Residue replacements in a minibinder against a hemerythrin-like domain-containing protein

The target is a hemerythrin-like domain-containing protein from Pseudomonadota.

Target sequence: MAYFTWSEELRVGNSFIDSDHQKLISLVNRLHDAMAQGHGKDILGKIFDELIRYTREHFTREEEHMQKIRYADFAAHKQEHDKLIKDVVDLQSKFNAGNGMLSVQVSGFLRNWLVNHIMKTDTKLASALQAA

Starting binder sequence: QSKKERILELLKRYRKVLKEYKKSGKKKSLQDELDDIDDEIAKIMGFSEEMEKFLKEQGFPVDADEIYEFLKNQ

Here is the predicted structure of the unmutated complex.
């Protein structure tokens, strides 16, 4: 059983958004599994970099679609995206700096961070995209 | 010795080594010791929600707002 399992509760109903979310979940699981196997920080750092890179790409795809439909909440949604990126980059920096964060705290943070993003922001966007 | 008792011992060592690590200017040998303790904690926890809750009770939270406050106090 994967650490972070996709469930139908997480489905927002847009094909590219749901696909991106499943990829992000797989990246969280890859990082978690690497920590569980005792891999060094170099390997963990590469997986973390890929997670951040894919998150930026996912947010860019959402923002382009929001602009196409002239989504009323574009500014607020992009502001949430910018905050989420800052939070995960700050976490990565603190983890890499050896500031007393345990590896298991990293995987717990990432799971909660991703679930909160999906449930708080993307449900409304997916509905707006469907109606457009 | 229970998993929780072992984790408590490891956390005590982790905190002690972390203080020395910061005083030393992040000496490599102390970083290696921190990594070893971290690896052992991860192996014992077995990725259960019960053990994550226990770790939070011991002052190692996993929620975003709590982690940032935790790191300020290190």
């Amino acid at each position: 059983m994967a650490y972070f399992t996709w469930s139908e509760e997480l489905r927002v109903g847009n094909s590219f958004i749901d696909s991106d979310h499943q990829k992000l979940i797989s990246l969280v699981n890859r990082l978690h599994d690497a920590m569980a196997q005792g891999h060094g920080k170099d390997i963990l750092g590469k997986i973390f970099d890929e997670l951040i890179r894919y998150t930026r790409e996912h947010f860019t795809r959402e923002e382009e679609h929001m602009q196409k439909i002239r989504y009323a909440d574009f500014a607020a949604h992009k502001q949430e995206h910018d905050k989420l990126i800052k939070d995960v980059v700050d976490l990565q920096s603190k983890f890499n700096a050896g500031n007393g964060m345990l590896s298991v705290q990293v995987s717990g943070f990432l799971r909660n961070w991703l679930v909160n993003h999906i449930m708080k922001t993307d449900t409304k966007l997916a509905s707006a995209l469907q109606a457009a | 010795q229970s998993k929780k008792e072992r984790i408590l011992e490891l956390l005590k060592r982790y905190r002690k080594v972390l203080k020395e690590y910061k005083k030393s200017g992040k000496k490599k040998s102390l970083q290696d010791e921190l990594d070893d303790i971290d690896d052992e904690i991860a192996k014992i926890m077995g990725f259960s929600e019960e053990m994550e809750k226990f770790l939070k009770e011991q002052g190692f939270p996993v929620d975003a707002d709590e982690i940032y406050e935790f790191l300020k106090n290190q």

All structures and effects on binding described here are computed predictions, not measurements.

The first variant, Lys26→His/Glu52→Ile, is predicted to be strongly deleterious. In the starting binder, loop residue Lys26 hydrogen-bonds to the backbone of target Ala97, and Glu52 in helix 3 hydrogen-bonds to target Tyr3. The variant has no reliable binding pose. Histidine has less reach than lysine and isoleucine has no polar group, so either could break a bond. The starting binder remains the parent sequence, the design from which the next variant is made and against which it is judged.

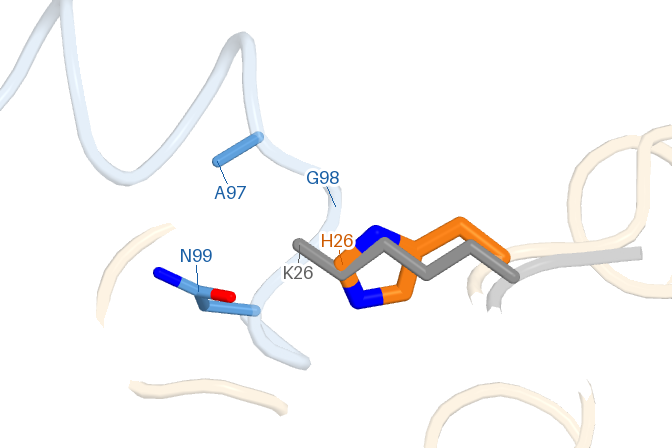
Lys26→His near target Ala97, Gly98 and Asn99, with the variant laid onto the parent's pose (old side chain gray, new side chain orange, target residues blue). Only one of the repeated predictions is pictured each time, with dashes for its possible hydrogen bonds; some don't hold up in repeat predictions, and the text doesn't count them.

Phe47→Tyr is expected to enhance affinity. The binder's loop phenylalanine lies against target His32, whereas the tyrosine rests on target Tyr3 and Arg111 and hydrogen-bonds to the arginine. The added hydroxyl probably suits a site that offers both an aromatic neighbor and a polar partner. Binder Ile41 also gains contact with target Val104, and binder Ala42 and Lys43 with target Ala36, while the Lys26 hydrogen bond is lost. Tyr47 is carried forward.

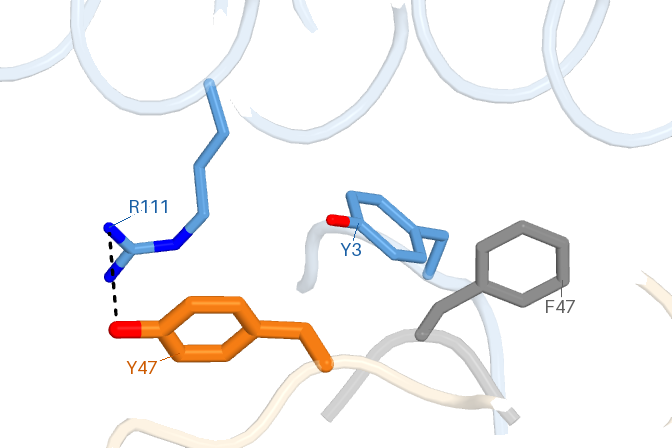
Phe47→Tyr with target Tyr3 and Arg111, the earlier binder laid onto the new pose.

For Leu71→Lys, the predicted effect is negative. Leu71, in binder helix 4, packs against target Lys94 and Met101, but the lysine finds no stable partner, and binder Phe70 loses contact with target Gln105. A positive charge is probably a poor substitute for a nonpolar side chain beside a methionine and another lysine. Leu71 is retained.

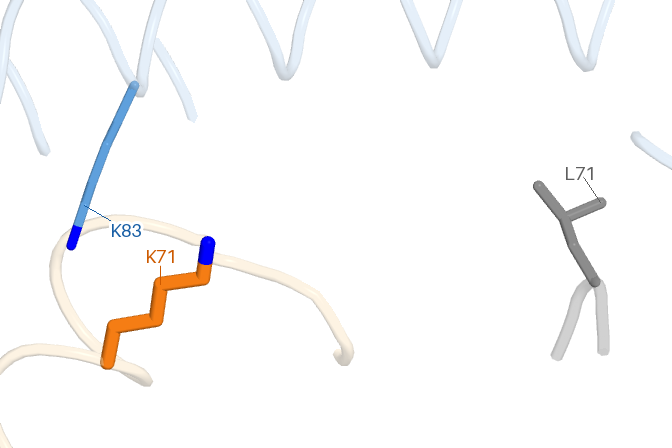
Leu71→Lys with target Lys83, the earlier binder laid onto the new pose.

Ala42→Thr/Ala64→Pro is predicted to be beneficial. In binder helix 2, Thr42 keeps the alanine's contact with target Ala36 and also reaches Val104. In helix 4, Pro64 extends the alanine's contact with target Phe109 to Asn112 and Trp113. Binder Lys43 loses contact with target Ala36. Both replacements add modest bulk, and proline rings often pack well against aromatic side chains, so either may account for the gain. Both enter the parent sequence.

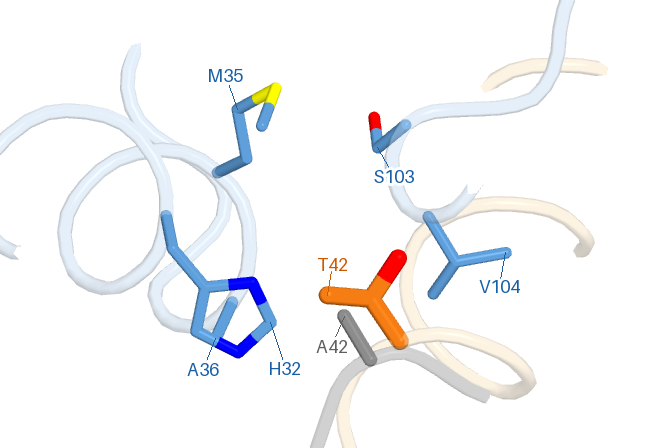
Ala42→Thr with target His32, Met35, Ala36, Ser103 and Val104.

Asp39→Ser/Phe60→Tyr is predicted to be neutral. Binder Asp39, in helix 2, only grazes target Met35 and Gly38, while the serine sits against Ala36. Loop residue Phe60 packs on target Leu102 and Gln105; the tyrosine packs on Gln105 and Phe109 and makes hydrogen bonds involving Lys94 and the Phe109 backbone. The pose shifts, and binder Glu52 gains a salt bridge to target Arg111, but binder Pro61 and Val62 lose their hold on Gln105. Gains and losses appear to cancel, and neither replacement is kept.

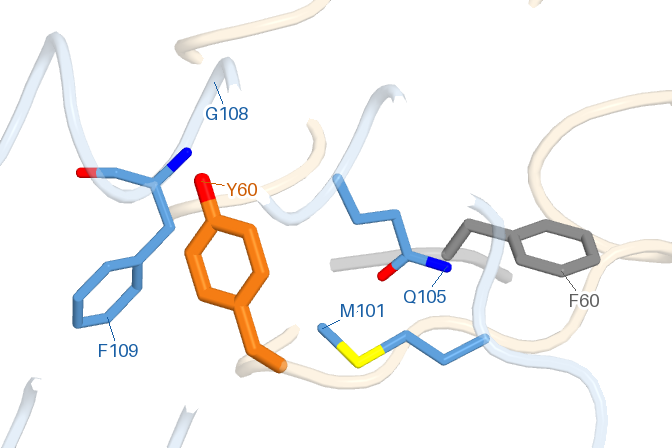
Phe60→Tyr with target Met101, Gln105, Gly108 and Phe109, the earlier binder laid onto the new pose.

Asp39→Ser/Val62→Leu is expected to reduce affinity. Here Ser39 hydrogen-bonds to the backbone of target Ala36. Binder loop residue Val62 rests on target Gln105 and Gly108, but the leucine keeps only Gln105, and nearby Pro64 loses target Trp113. Looser packing in this region may outweigh the new bond, although the two replacements cannot be judged separately. The parent sequence is unchanged.

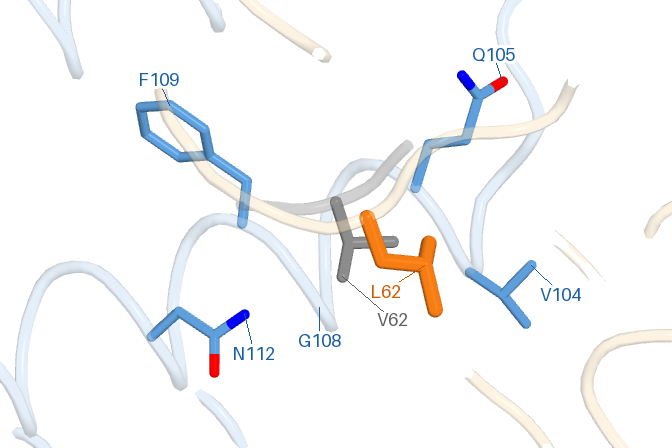
Val62→Leu with target Val104, Gln105, Gly108, Phe109 and Asn112.

The predicted effect of Tyr47→Phe/Glu52→Leu is negative. The binder's phenylalanine still touches target Tyr3 but neither packs on nor bonds to Arg111. Glu52, which in the current parent hydrogen-bonds to target Asn112, gives way to a leucine with no lasting contact. Each replacement removes a polar group facing a polar target residue, which plausibly explains the result. Neither is adopted.

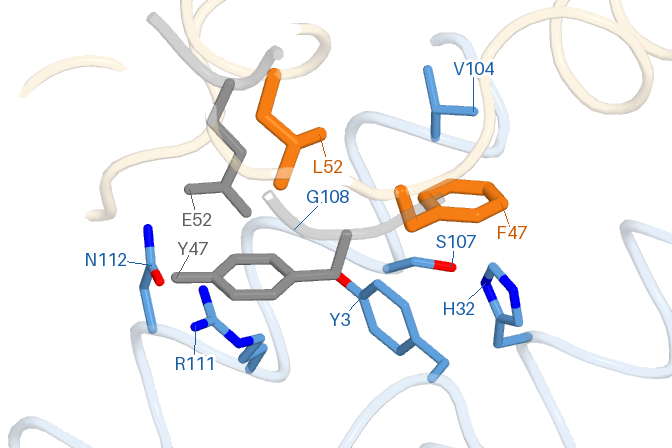
Tyr47→Phe/Glu52→Leu with target Tyr3, His32, Val104, Ser107, Gly108, Arg111 and Asn112.

Tyr47→Phe alone is predicted to be harmful. The ring again keeps target Tyr3 and loses Arg111. Binder Glu52 trades its hydrogen bond to target Asn112 for a salt bridge to Arg111, which apparently does not compensate. This reversal isolates the tyrosine hydroxyl and supports the inference that it is responsible for the earlier gain. Tyr47 stays.

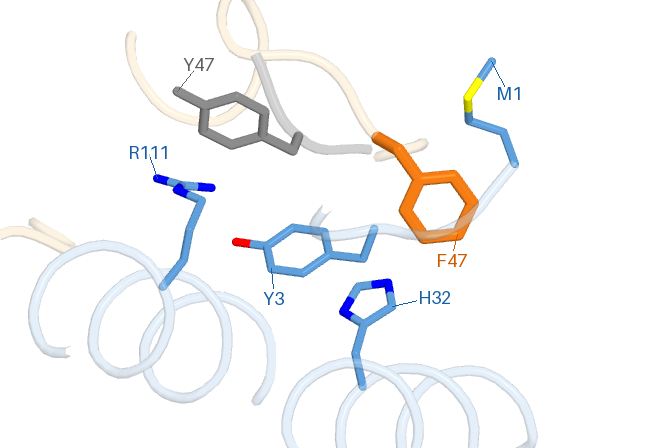
Tyr47→Phe with target Met1, Tyr3, His32 and Arg111.

Asp38→Glu/Pro64→Tyr is expected to reduce affinity sharply. Asp38, in binder helix 2, packs against target Leu102 and Ser103 and hydrogen-bonds to both the backbone and the side chain of the serine. Pro64 sits against target Phe109, Asn112 and Trp113. No dependable pose is obtained for the variant. Glutamate preserves the charge but may be too long for the serine bonds, and tyrosine may be too large for the proline's site. The variant is discarded.

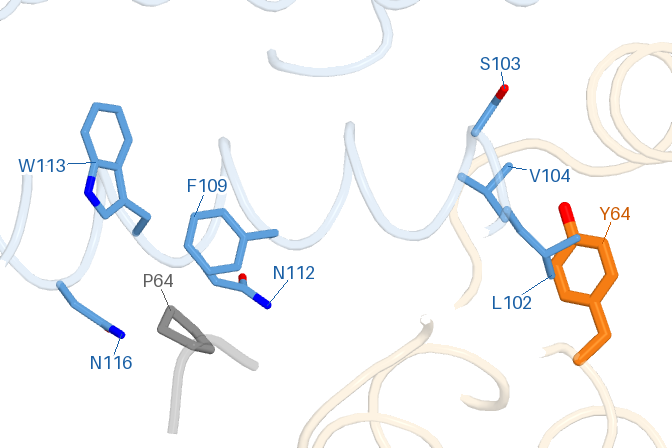
Pro64→Tyr with target Leu102, Ser103, Val104, Phe109, Asn112, Trp113 and Asn116, the variant laid onto the parent's pose.

Leu11→Gln is predicted to be strongly harmful. Leu11, in binder helix 1, makes only marginal contact with target Leu102, and the glutamine makes no consistent contact. Elsewhere, binder Ile41 gains target Leu102 and binder Glu52 loses its bond to target Asn112. These small changes do not explain so large an effect. The leucine may help hold the binder's helices together, a role that a polar side chain would fill poorly. Leu11 is retained.

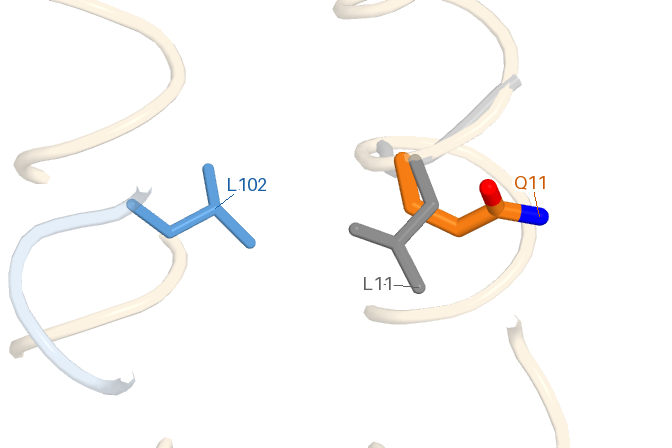
Leu11→Gln with target Leu102.

For Asp38→Tyr/Tyr47→Asp, the predicted effect is strongly negative. The variant alters the binder residues that bond to target Ser103 and Arg111, and it cannot be placed on the target with confidence. A bulky ring at position 38 is unlikely to reproduce the aspartate's bonds. Aspartate at 47 could in principle pair with the arginine, but it is short and lacks a ring to set against target Tyr3. Neither replacement is kept.

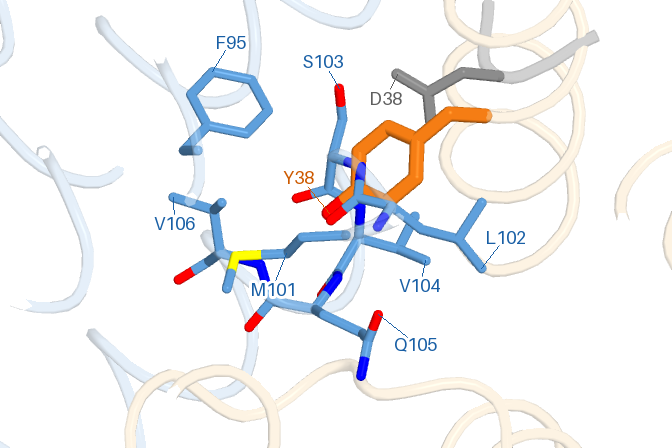
Asp38→Tyr with target Phe95, Met101, Leu102, Ser103, Val104, Gln105 and Val106, the variant laid onto the parent's pose.

Leu18→Asn/Phe60→Asn is predicted to be highly deleterious. Leu18, in binder helix 1, covers target Gly100, whereas Asn18 has no steady partner. Asn60 touches target Phe109 in place of the phenylalanine's Leu102 and Gln105. The binder shifts and forms new contacts through Lys56, Pro64 and Ile67, but Tyr47 loses target Arg111 and Glu52 loses its bond to target Asn112. Small polar side chains probably cannot supply the nonpolar surface that seats the binder on this target loop. The parent sequence stands.

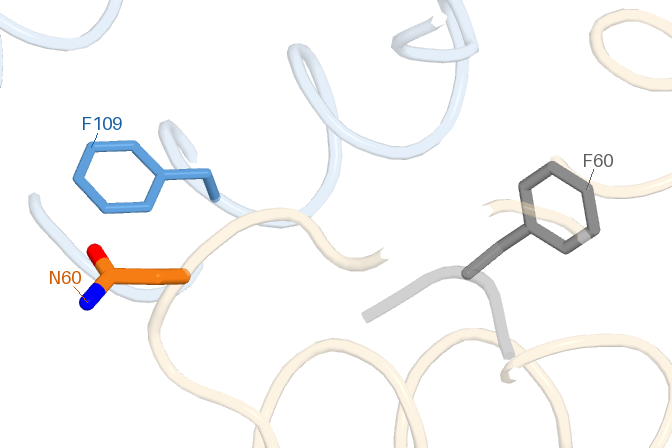
Phe60→Asn with target Phe109, the earlier binder laid onto the new pose.

A large loss of affinity is expected for Asp38→Ala/Pro64→Met. No credible pose is found. Alanine cannot make the aspartate's side-chain hydrogen bonds to target Ser103, and a long, flexible methionine may fit less well than proline against target Phe109 and Trp113. Either could be responsible, and both are set aside.

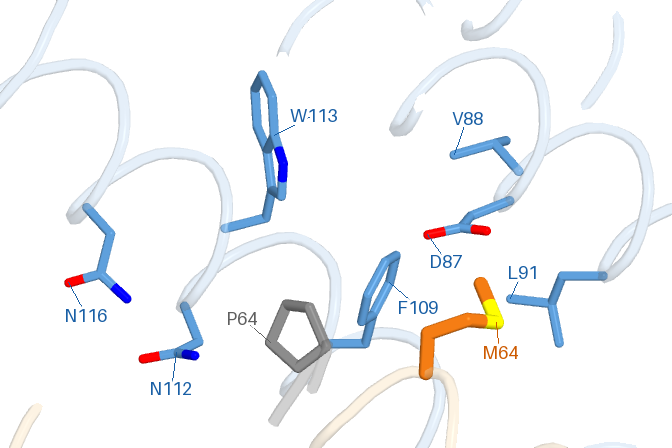
Pro64→Met with target Asp87, Val88, Leu91, Phe109, Asn112, Trp113 and Asn116.

Val62→Leu alone is predicted to be harmless, with no clear benefit. The leucine keeps the valine's contacts with target Gln105 and Gly108, and its backbone hydrogen-bonds to target Phe109 and Asn112. Binder Ile67 also gains contact with Gln105. Leucine therefore seems tolerated here, so the earlier loss with Asp39→Ser/Val62→Leu may reflect the serine or the combination. Val62 remains in the parent sequence.

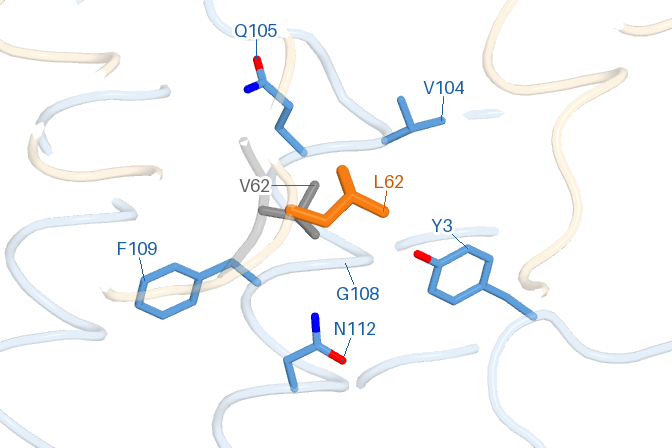
Val62→Leu with target Tyr3, Val104, Gln105, Gly108, Phe109 and Asn112.

Glu52→Asp/Leu55→Gln is predicted to be deleterious. Both positions lie in binder helix 3. The shorter Asp52 touches target Asn112 without the glutamate's hydrogen bond, and Gln55 bonds to target Gln105 instead of packing on Val104 as the leucine does. The pose shifts: binder Phe60 moves from target Leu102 to Leu91 and Met101, and binder Pro61 and Val62 lose Gln105. The new polar contact may come at the expense of better existing ones. The variant is not carried forward.

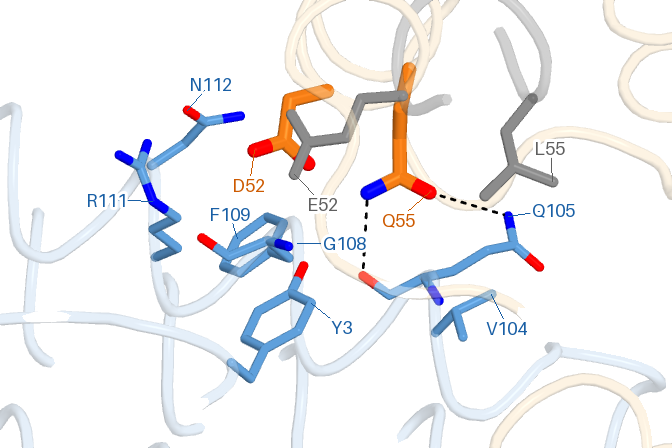
Glu52→Asp/Leu55→Gln with target Tyr3, Val104, Gln105, Gly108, Phe109, Arg111 and Asn112.

Asp39→Thr/Gly46→Ala is predicted to be helpful. Binder Thr39 packs against target Gly38, which the aspartate only brushes. Loop residue Ala46, like the glycine, has little contact with target Tyr3. Binder Thr42 now also reaches target Met35, and binder Lys43 regains Ala36. Threonine may seat helix 2 more closely, and alanine may stiffen the following loop, but their contributions are not separated. Both join the parent sequence.

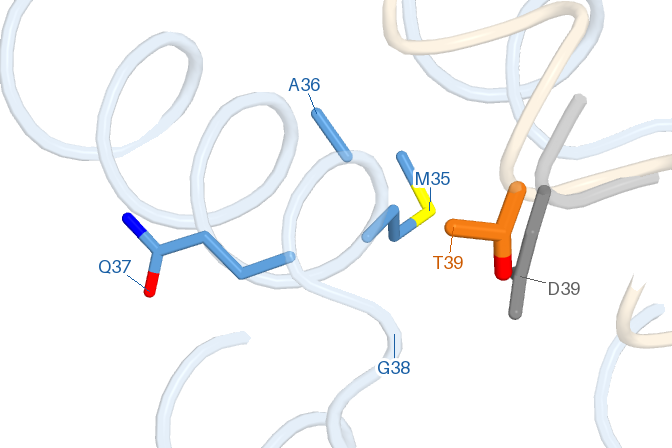
Asp39→Thr with target Met35, Ala36, Gln37 and Gly38.

Asp38→Tyr/Val62→Tyr is expected to reduce affinity greatly. In the parent, binder Asp38 bonds to target Ser103, and Val62 lies on target Gln105 and Gly108 while bonding backbone to backbone with Phe109. The variant yields no trustworthy pose, perhaps because large rings crowd these close approaches. Every variant that replaces Asp38 behaves this way, although each also carries another replacement. The parent sequence is retained.

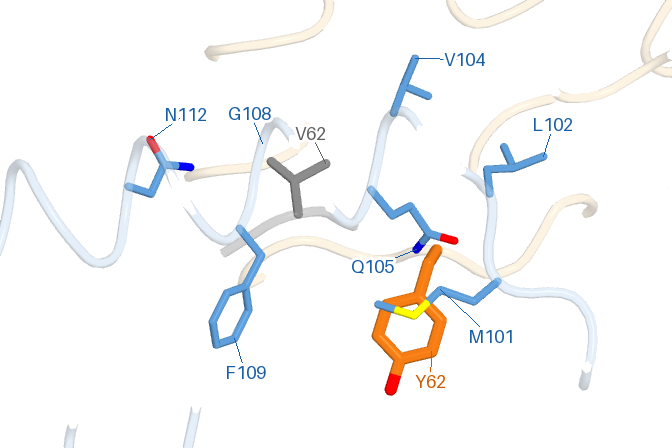
Val62→Tyr with target Met101, Leu102, Val104, Gln105, Gly108, Phe109 and Asn112, the variant laid onto the parent's pose.

The predicted effect of Lys43→Val/Val62→Leu is strongly negative. The parent's Lys43 packs on target Ala36 and its Val62 on target Gln105 and Gly108, but the variant has no well-defined pose. Because Val62→Leu alone is neutral in an earlier parent, suspicion falls on Val43 or the combination. Valine is shorter than lysine and less favorable in helices, which could disturb the end of helix 2. Neither replacement is adopted.

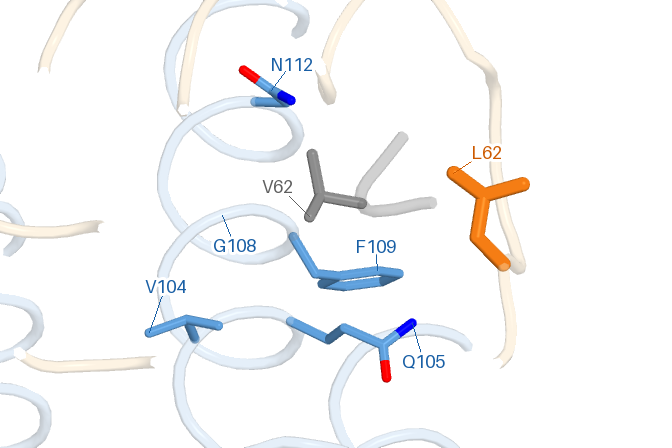
Val62→Leu with target Val104, Gln105, Gly108, Phe109 and Asn112, the variant laid onto the parent's pose.

The best design overall carries Asp39→Thr/Ala42→Thr/Gly46→Ala/Phe47→Tyr/Ala64→Pro. It is predicted to bind far better than the starting binder, and its interface is modelled with confidence.

Final binder sequence: QSKKERILELLKRYRKVLKEYKKSGKKKSLQDELDDIDTEITKIMAYSEEMEKFLKEQGFPVDPDEIYEFLKNQ

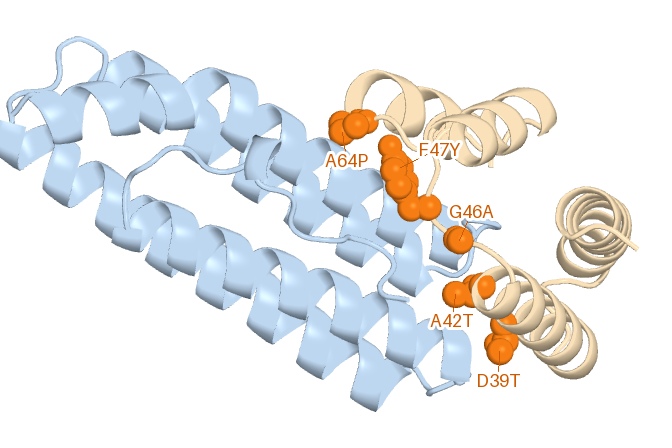
The final complex, with the target pale blue, the binder pale orange and the side chains that differ from the start shown as orange spheres.

The predictions favor a binder that covers the target from Gly100 to Trp113 with largely nonpolar side chains. Binder Tyr14 and Leu18 cover target Gly100; Ile41, Met45 and Leu55 meet Val104; and Phe60 spans Leu102 and Gln105. A compact aliphatic residue at binder position 62 suits target Gly108, proline at 64 suits Phe109 and Trp113, and leucine at 71 suits Lys94 and Met101. Threonines at binder positions 39 and 42, with Lys43, fit the target's Met35 to Gly38 edge.

Among polar contacts, the clearest predicted preference is for tyrosine at binder position 47, with its ring against target Tyr3 and its hydroxyl available to Arg111. The models also favor keeping Asp38 for target Ser103 and Glu52 for Asn112, and they place binder Tyr68 in a hydrogen bond with target Asp87. They disfavor glutamine at binder position 11, lysine at 71 and phenylalanine at 47. On the weaker evidence of paired replacements, they also disfavor replacing Asp38, Lys43 or Glu52, small polar residues at 18 and 60, glutamine at 55, tyrosine at 62 and large side chains at 64.